Student: The target is a DUF3768 domain-containing protein from Rhodobacterales: MPIGTSPTDPVPDAARIAAQNDAFRRRMGSVVAGAFHPGGAELHGRVFATAPVAARGRPFVLACLHAVAAVTVFPPEDDPDGLRDFGAMGVEGARVWWKIDLYSDDRLEWGSERPDDPARTYRVLMLLFPEDW

The starting nanobody, numbered sequentially, is: QVQLVESGGGLVQPGGSLRLSCVASGFTFSSYYMNWFRQAPGKEREFVAGVDSRSGRTYYADSVKGRFTVSRDDAKNTVYLQMNSLKPEDTGVYYCKRTGLLFGEVLWGQGTQVTVSS

Backbone model:
Amino acid sequence: MPIGTSPTDPVPDAARIAAQNDAFRRRMGSVVAGAFHPGGAELHGRVFATAPVAARGRPFVLACLHAVAAVTVFPPEDDPDGLRDFGAMGVEGARVWWKIDLYSDDRLEWGSERPDDPARTYRVLMLLFPEDW
Amino acid sequence: QVQLVESGGGLVQPGGSLRLSCVASGFTFSSYYMNWFRQAPGKEREFVAGVDSRSGRTYYADSVKGRFTVSRDDAKNTVYLQMNSLKPEDTGVYYCKRTGLLFGEVLWGQGTQVTVSS
């Protein structure tokens, strides 16, 4: 039984989480490309690039966000829970990893107790090189 | 005193196995991602494997997928690296690394030598 939920609450819906992760990462790429609008459900969150990724400069970070938005393949060995929350990609000759973490709010202190509920979930899309991990 | 202490390295023949351990002390182990890196002579330190603090989800460099397994035992403040089907290219010093929120609060161990040679 998840901590912080009522015994009658349903278990978080993995398919819904995955669809929200898709919408979130696509929105982040759209926002960077000069188109900005909320997804179907209001999805709260932000992007965080590690210092080494950010040091490559804003054009590189934007290229990463566009690449993340374009991902359509999630190998089962890299997506064991079906959440579509992680991937590896090549950007301008560098290998970049991305992941989405699900917090209860923007203080990033606690994981979301209802990660399938957008109103109770704050997403962070991380961009990192593997060596940053 | 906050520290990470690796053990379990040694000399092994190609195709052999080793299990590395990293014991943590002085901090709340369960709050941190735990990772293994390695450094071959004349090369930069490279990521090998990691395990998430919350989900226990594991991540691997492409060069070790299917051969290495990372795991953690929060009750023992220990992270493990099971290395199977070892190759000469796996030779190097293996380091345990702790990272926290947003990949900050980095702490490194002193390393343990793994040598794969016929």
């Amino acid at each position: 039984m998840p901590i912080g939920t009522s015994p009658t609450d349903p278990v978080p819906d993995a398919a819904r989480i995955a669809a929200q992760n898709d919408a979130f990462r696509r929105r982040m790429g759209s926002v960077v490309a000069g188109a900005f609008h909320p997804g179907g459900a209001e999805l709260h969150g932000r992007v965080f690039a590690t210092a080494p990724v950010a040091a490559r400069g804003r054009p590189f970070v934007l290229a990463c966000l566009h690449a993340v938005a374009a991902v359509t393949v999630f190998p089962p060995e890299d997506d064991p829970d079906g959440l579509r929350d992680f991937g590896a990609m090549g950007v301008e000759g560098a290998r970049v990893w991305w992941k989405i973490d699900l917090y209860s709010d923007d203080r990033l202190e606690w994981g979301s107790e209802r990660p399938d509920d957008p109103a109770r979930t704050y997403r962070v899309l991380m961009l990192l090189f593997p060596e940053d991990w | 005193q906050v520290q990470l202490v690796e053990s379990g390295g040694g000399l092994v023949q190609p195709g052999g196995s080793l299990r590395l351990s990293c014991v943590a002390s002085g901090f709340t182990f369960s709050s941190y991602y735990m990772n293994w890196f390695r450094q071959a002579p004349g090369k930069e330190r490279e990521f090998v494997a990691g395990v998430d603090s919350r989900s226990g989800r594991t991540y691997y460099a492409d060069s070790v997928k299917g051969r290495f397994t990372v795991s953690r035992d929060d009750a023992k403040n220990t992270v493990y690296l099971q290395m199977n089907s070892l190759k000469p290219e796996d030779t190097g010093v293996y380091y345990c690394k702790r990272t926290g929120l947003l990949f900050g609060e980095v702490l490194w161990g002193q390393g343990t030598q793994v040598t794969v040679s016929s």

Tutor: However plausible they seem, all the structures and binding effects here are computed, not measured.

Student: What happens with the binder edit Phe103 to His?

Tutor: Predicted affinity is higher, so this becomes the baseline. In CDR3, Phe103 rests against the target's Thr50, Met126, Leu128 and Trp133. His gives up Thr50, keeps the rest and hydrogen-bonds to target Lys99. A ring with a polar edge seems to suit this greasy patch bordered by a charge, even though binder Tyr33 and Asn35 lose hydrogen bonds.

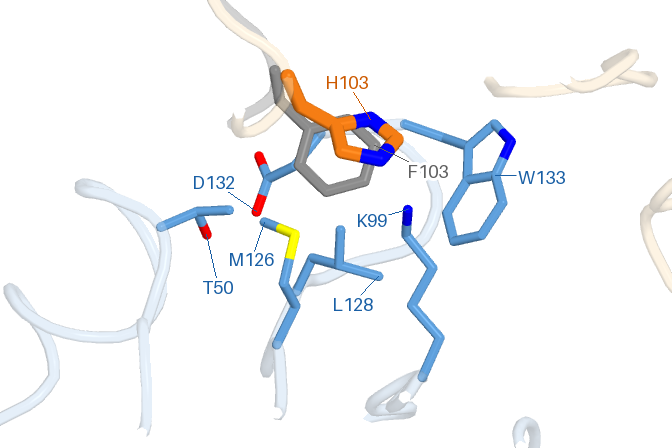
Phe103 to His near Lys99, Met126, Leu128 and Trp133, with the old side chain gray, the new one orange and target residues blue. Dashes in these pictures mark polar contacts in a single prediction; the text counts only contacts that most of the models share.

Student: And Arg54 to Ile, in CDR2?

Tutor: It is predicted to bind more weakly. Arg only grazes target Tyr103 and Gly111, while Ile sits against Gly111. Elsewhere, binder Asp52 nears the like-charged target Asp101, and binder Phe47 leaves target Pro130, which may outweigh the new packing.

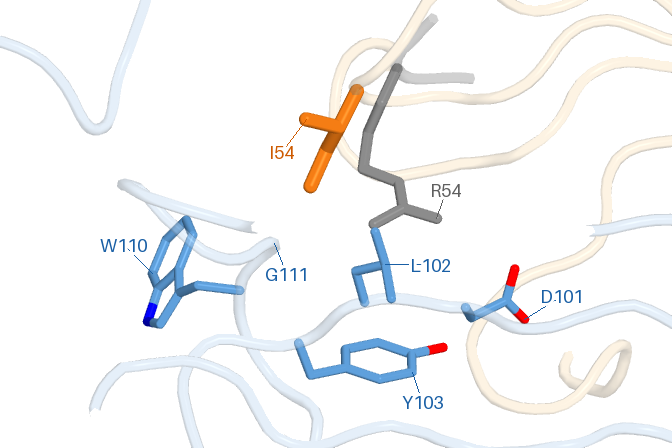
Arg54 to Ile beside the target's Tyr103, Trp110 and Gly111.

Student: What about Leu101 to Gly, in CDR3?

Tutor: The calculation strongly disfavors it. Leu lies against target Tyr103 and Leu108, and with Gly no reliable complex emerges. Losing the side chain while making the loop more flexible may be the cause.

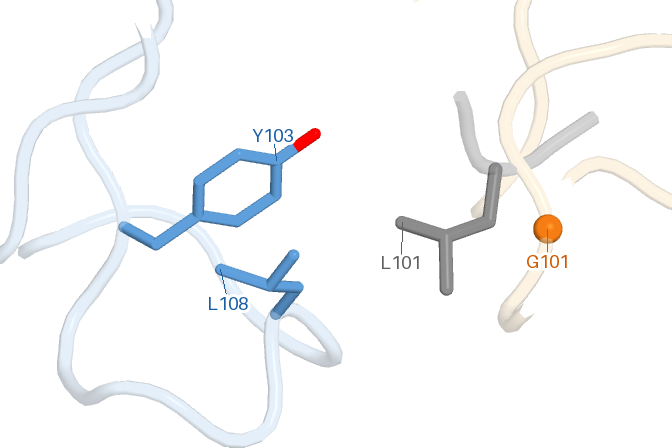
Leu101 to Gly near the target's Tyr103 and Leu108.

Student: How does Asp52 to Asn fare?

Tutor: Predicted affinity is much lower. This CDR2 Asp has no consistent target partner in the baseline, yet the Asn candidate finds no dependable binding position. The contacts don't explain why.

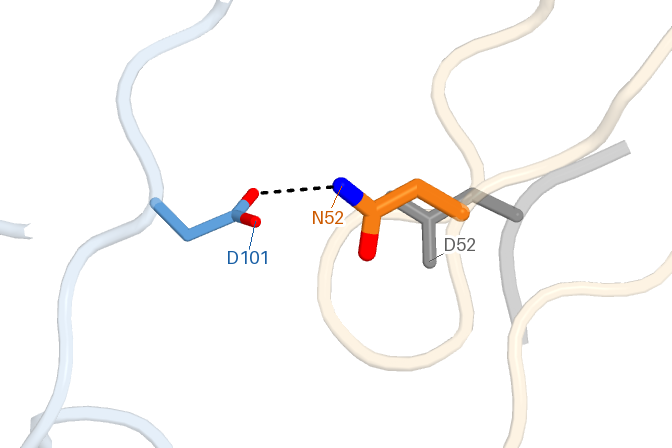
Asp52 to Asn beside the target's Asp101.

Student: What does Gly50 to Arg do?

Tutor: That candidate is predicted to bind far more weakly. Gly50, in CDR2, just brushes target Trp133, and with Arg the placement becomes uncertain. There may be no room for a long side chain.

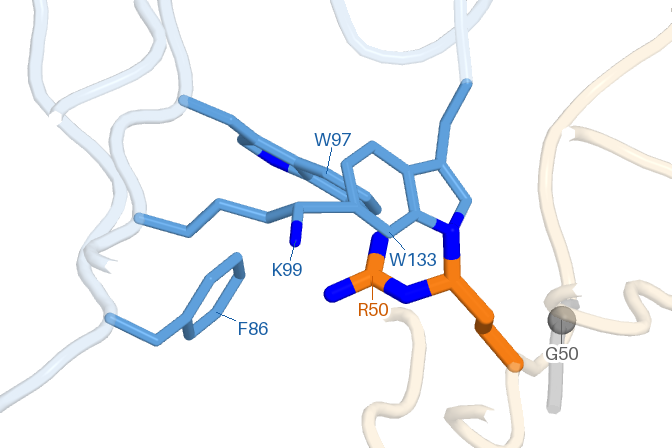
Gly50 to Arg among the target's Phe86, Trp97, Lys99 and Trp133.

Student: And Thr99 to Met, in CDR3?

Tutor: It is heavily disfavored by the calculation. Thr makes only glancing contact with target Trp133, and Met yields no trustworthy arrangement. The longer chain might crowd that tryptophan or reshape the loop.

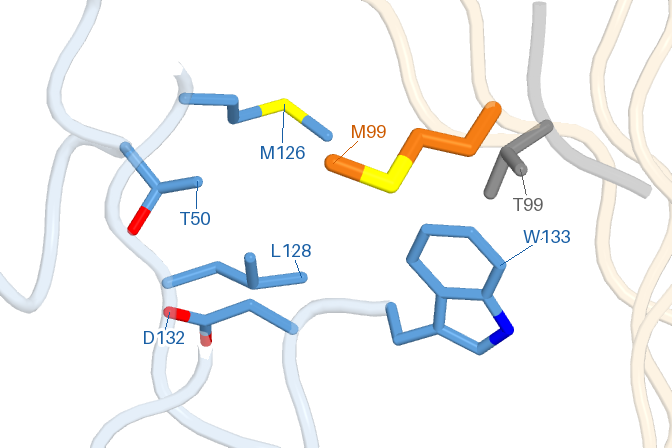
Thr99 to Met near the target's Met126, Leu128 and Trp133.

Student: What comes of Asn35 to Ser, in CDR1?

Tutor: It is predicted to bind more tightly, and Ser35 joins His103 in the baseline. Like Asn, Ser touches target Trp133, but now binder Tyr33 and Thr99 also pack there. The smaller residue perhaps lets its neighbors close in, offsetting the renewed approach of binder Asp52 to target Asp101.

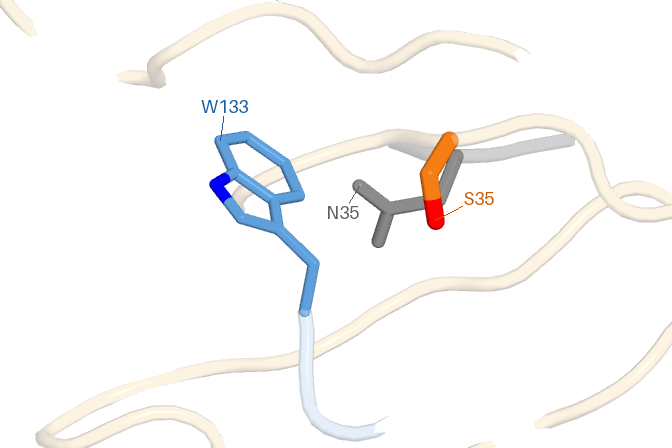
Asn35 to Ser beside the target's Trp133.

Student: How about Tyr33 to Thr, also in CDR1?

Tutor: Predicted affinity falls sharply. Tyr hydrogen-bonds to target Lys99 and Asp101 and leans on Trp133. Thr keeps only the Trp133 contact, presumably being too short for the others. Binder Asp52 gains a salt bridge to Lys99, but His103 loses its hydrogen bond there.

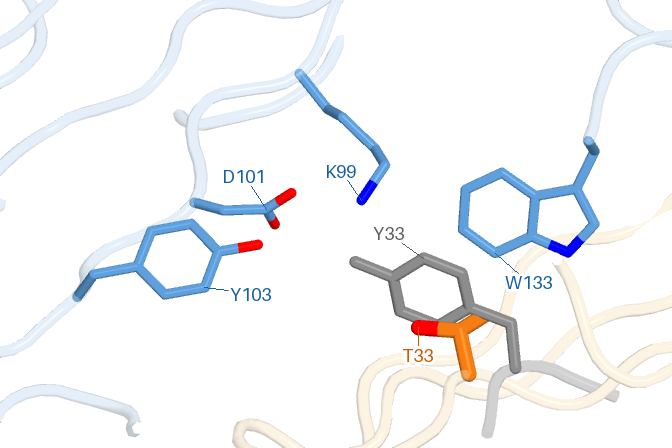
Tyr33 to Thr near the target's Lys99, Asp101 and Trp133.

Student: And Tyr33 to His?

Tutor: This too is predicted to bind much more weakly. His stays against target Trp133 but drops the same hydrogen bonds, and binder His103 loses target Lys99 and Leu128. A ring alone seems insufficient without the reach of tyrosine's hydroxyl.

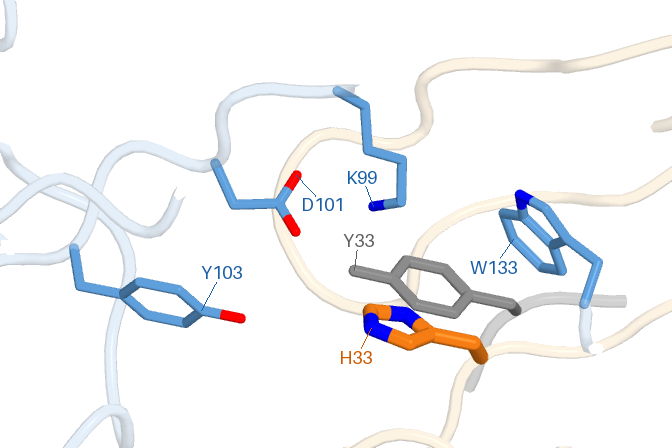
Tyr33 to His with the target's Lys99, Asp101 and Trp133.

Student: What if Asp52 to Asn, Leu101 to Pro and His103 to Tyr come together?

Tutor: The calculation favors the combination, and all three enter the baseline. Asn52 replaces an apparent repulsion from target Asp101 with hydrogen bonds to Asp101 and Lys99. Binder Tyr103 keeps the Lys99 hydrogen bond and regains target Thr50, joining Phe's packing to His's polarity. Pro101 only skims target Tyr103, Leu108 and Met126, but may stiffen the loop. No edit can take the credit alone, and Asn52 by itself is strongly disfavored on the earlier baseline, so context appears to matter.

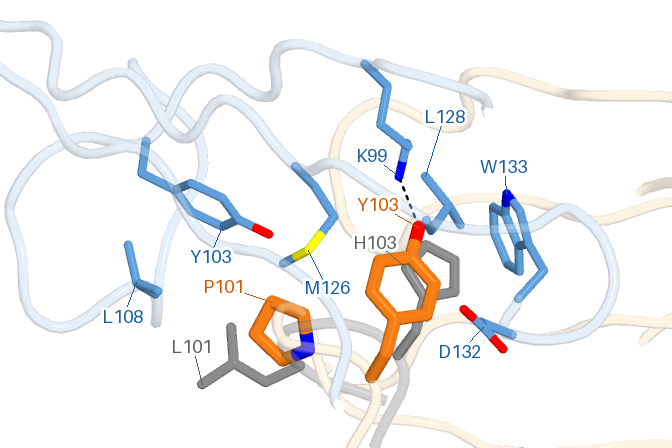
His103 to Tyr and Leu101 to Pro near the target's Lys99, Tyr103, Leu108, Met126 and Trp133.

Student: What does Gly50 to Tyr give?

Tutor: Much lower predicted affinity. Gly's light touch on target Trp133 gives way to a complex that cannot be placed reliably. Arg and Tyr differ in chemistry but share bulk, which suggests that space is the limit.

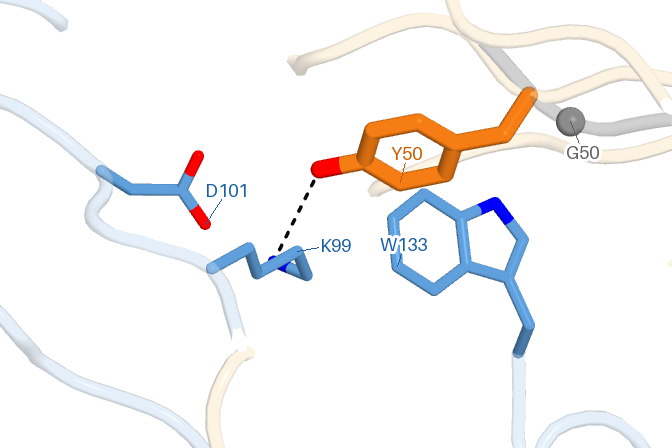
Gly50 to Tyr beside the target's Lys99, Asp101 and Trp133.

Student: And Arg57 to Leu, in CDR2?

Tutor: It is predicted to bind far more weakly. Arg forms a salt bridge with target Asp85 and a hydrogen bond to the backbone of Asp78. Leu can supply neither to this acidic patch, which probably explains why no convincing complex results.

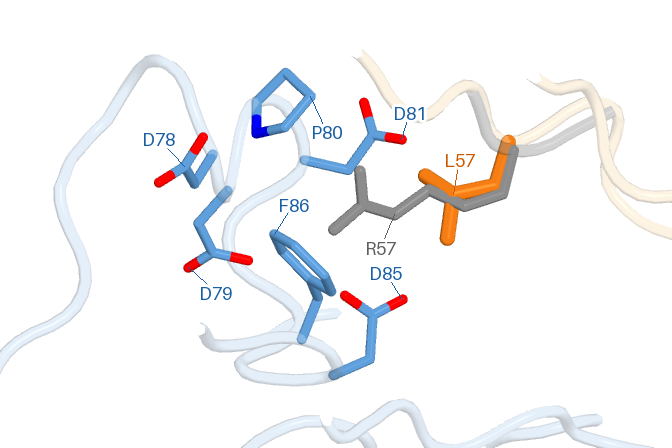
Arg57 to Leu, overlaid on the baseline's pose, near the target's Asp78, Asp85 and Phe86.

Student: What about Tyr59 to Gly?

Tutor: The calculation disfavors it by a wide margin. This CDR2 ring nestles among target Phe86, Trp97, Lys99 and Trp133. Gly probably leaves that largely aromatic pocket empty, and the binding position becomes uncertain.

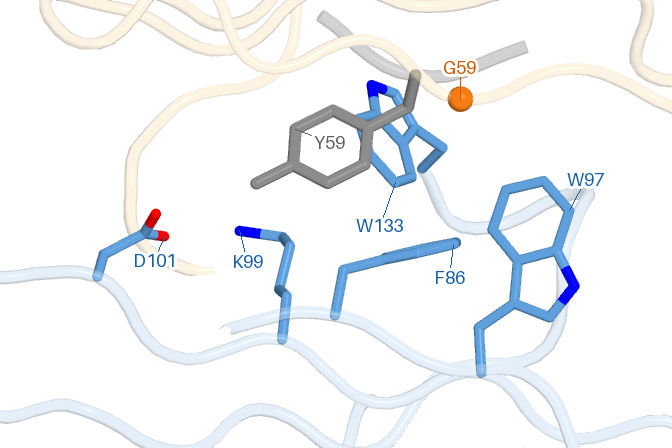
Tyr59 to Gly among the target's Phe86, Trp97, Lys99 and Trp133.

Student: How do Asn52 to Asp, Arg57 to Gly and Tyr103 to Arg fare together?

Tutor: Predicted affinity drops steeply, and no reliable arrangement emerges. Asp52 could again repel target Asp101, Gly57 cannot make the salt bridge to target Asp85, and Arg103 trades a well-packed ring for a positive charge near target Lys99. Each is a plausible cause, but this candidate cannot separate them.

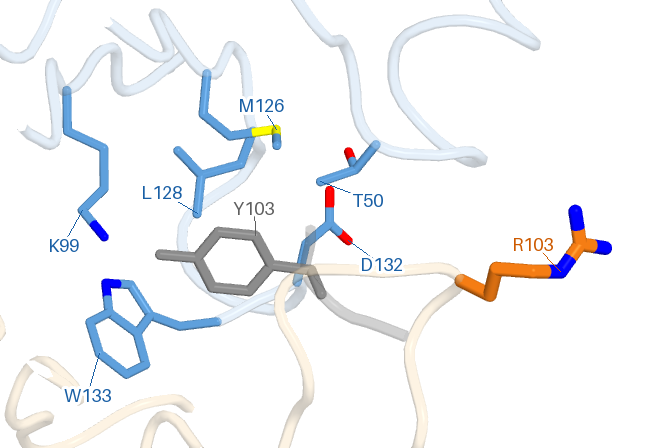
Tyr103 to Arg, overlaid on the baseline's pose, near the target's Lys99, Met126, Leu128 and Trp133.

Student: And Tyr59 to Ala?

Tutor: It is predicted to bind much more weakly. Ala still touches target Phe86, Trp97 and Trp133 but loses Lys99, and binder Tyr33, Ser35 and Phe37 stop packing against Trp133. New hydrogen bonds to the target's backbone evidently don't compensate. As with Gly, the missing bulk seems to matter.

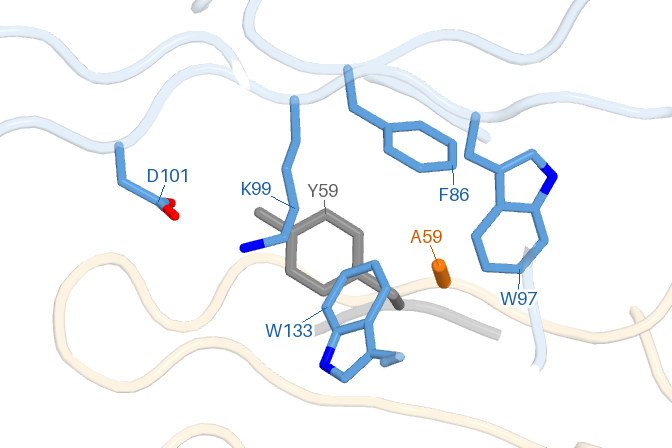
Tyr59 to Ala among the target's Phe86, Trp97, Lys99 and Trp133.

Student: What happens with Asn52 to Ile?

Tutor: The calculation strongly disfavors it. Asn hydrogen-bonds to target Lys99 and Asp101, whereas Ile gives no dependable complex. A greasy side chain probably leaves those charges poorly satisfied in this baseline.

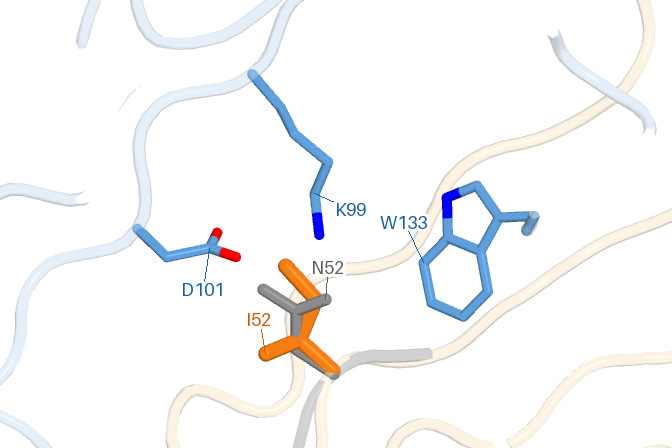
Asn52 to Ile, overlaid on the baseline's pose, near the target's Lys99, Asp101 and Trp133.

Student: Which design is best overall?

Tutor: The one carrying Asn35 to Ser, Asp52 to Asn, Leu101 to Pro and Phe103 to Tyr. It is predicted to bind far more tightly than the start, with a confidently modelled interface.

Its sequence is: QVQLVESGGGLVQPGGSLRLSCVASGFTFSSYYMSWFRQAPGKEREFVAGVNSRSGRTYYADSVKGRFTVSRDDAKNTVYLQMNSLKPEDTGVYYCKRTGPLYGEVLWGQGTQVTVSS

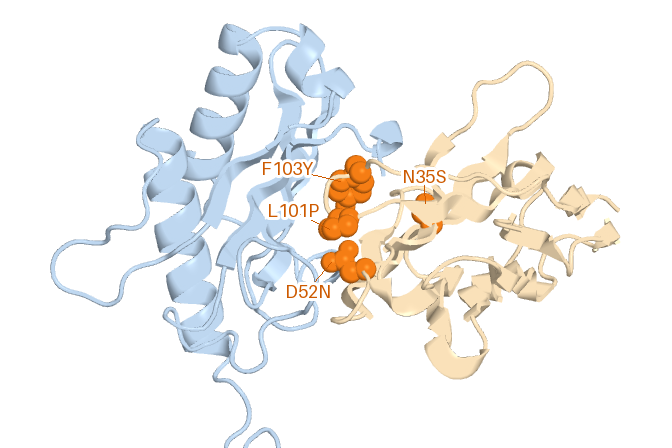
The whole final complex, with the target pale blue, the binder pale orange and side chains that differ from the start as orange spheres.

Student: So what does this target want from a binder?

Tutor: The predictions favor surrounding its Trp133 with aromatic rings, including binder Tyr33, Tyr59 and Tyr103, supported by framework Phe37 and Phe47. Small residues at binder positions 35, 50 and 99 appear to leave the necessary room. Binder Leu102 adds hydrophobic packing against target Phe48, Leu108 and Met126.

The target's Lys99 and Asp101 seem to want neutral hydrogen-bonding partners: Tyr33, a polar-edged ring at 103, and Asn52, which is favored only alongside the other edits. Farther out, the modelled interface pairs opposite charges, with binder Arg57, Lys65 and Asp62 meeting target Asp85, Asp78 and Arg95, respectively.

The predictions argue against bulk at binder position 50, Met at 99, smaller side chains at 33 or 59, Gly at 101, and greasy replacements at 52, 54 or 57.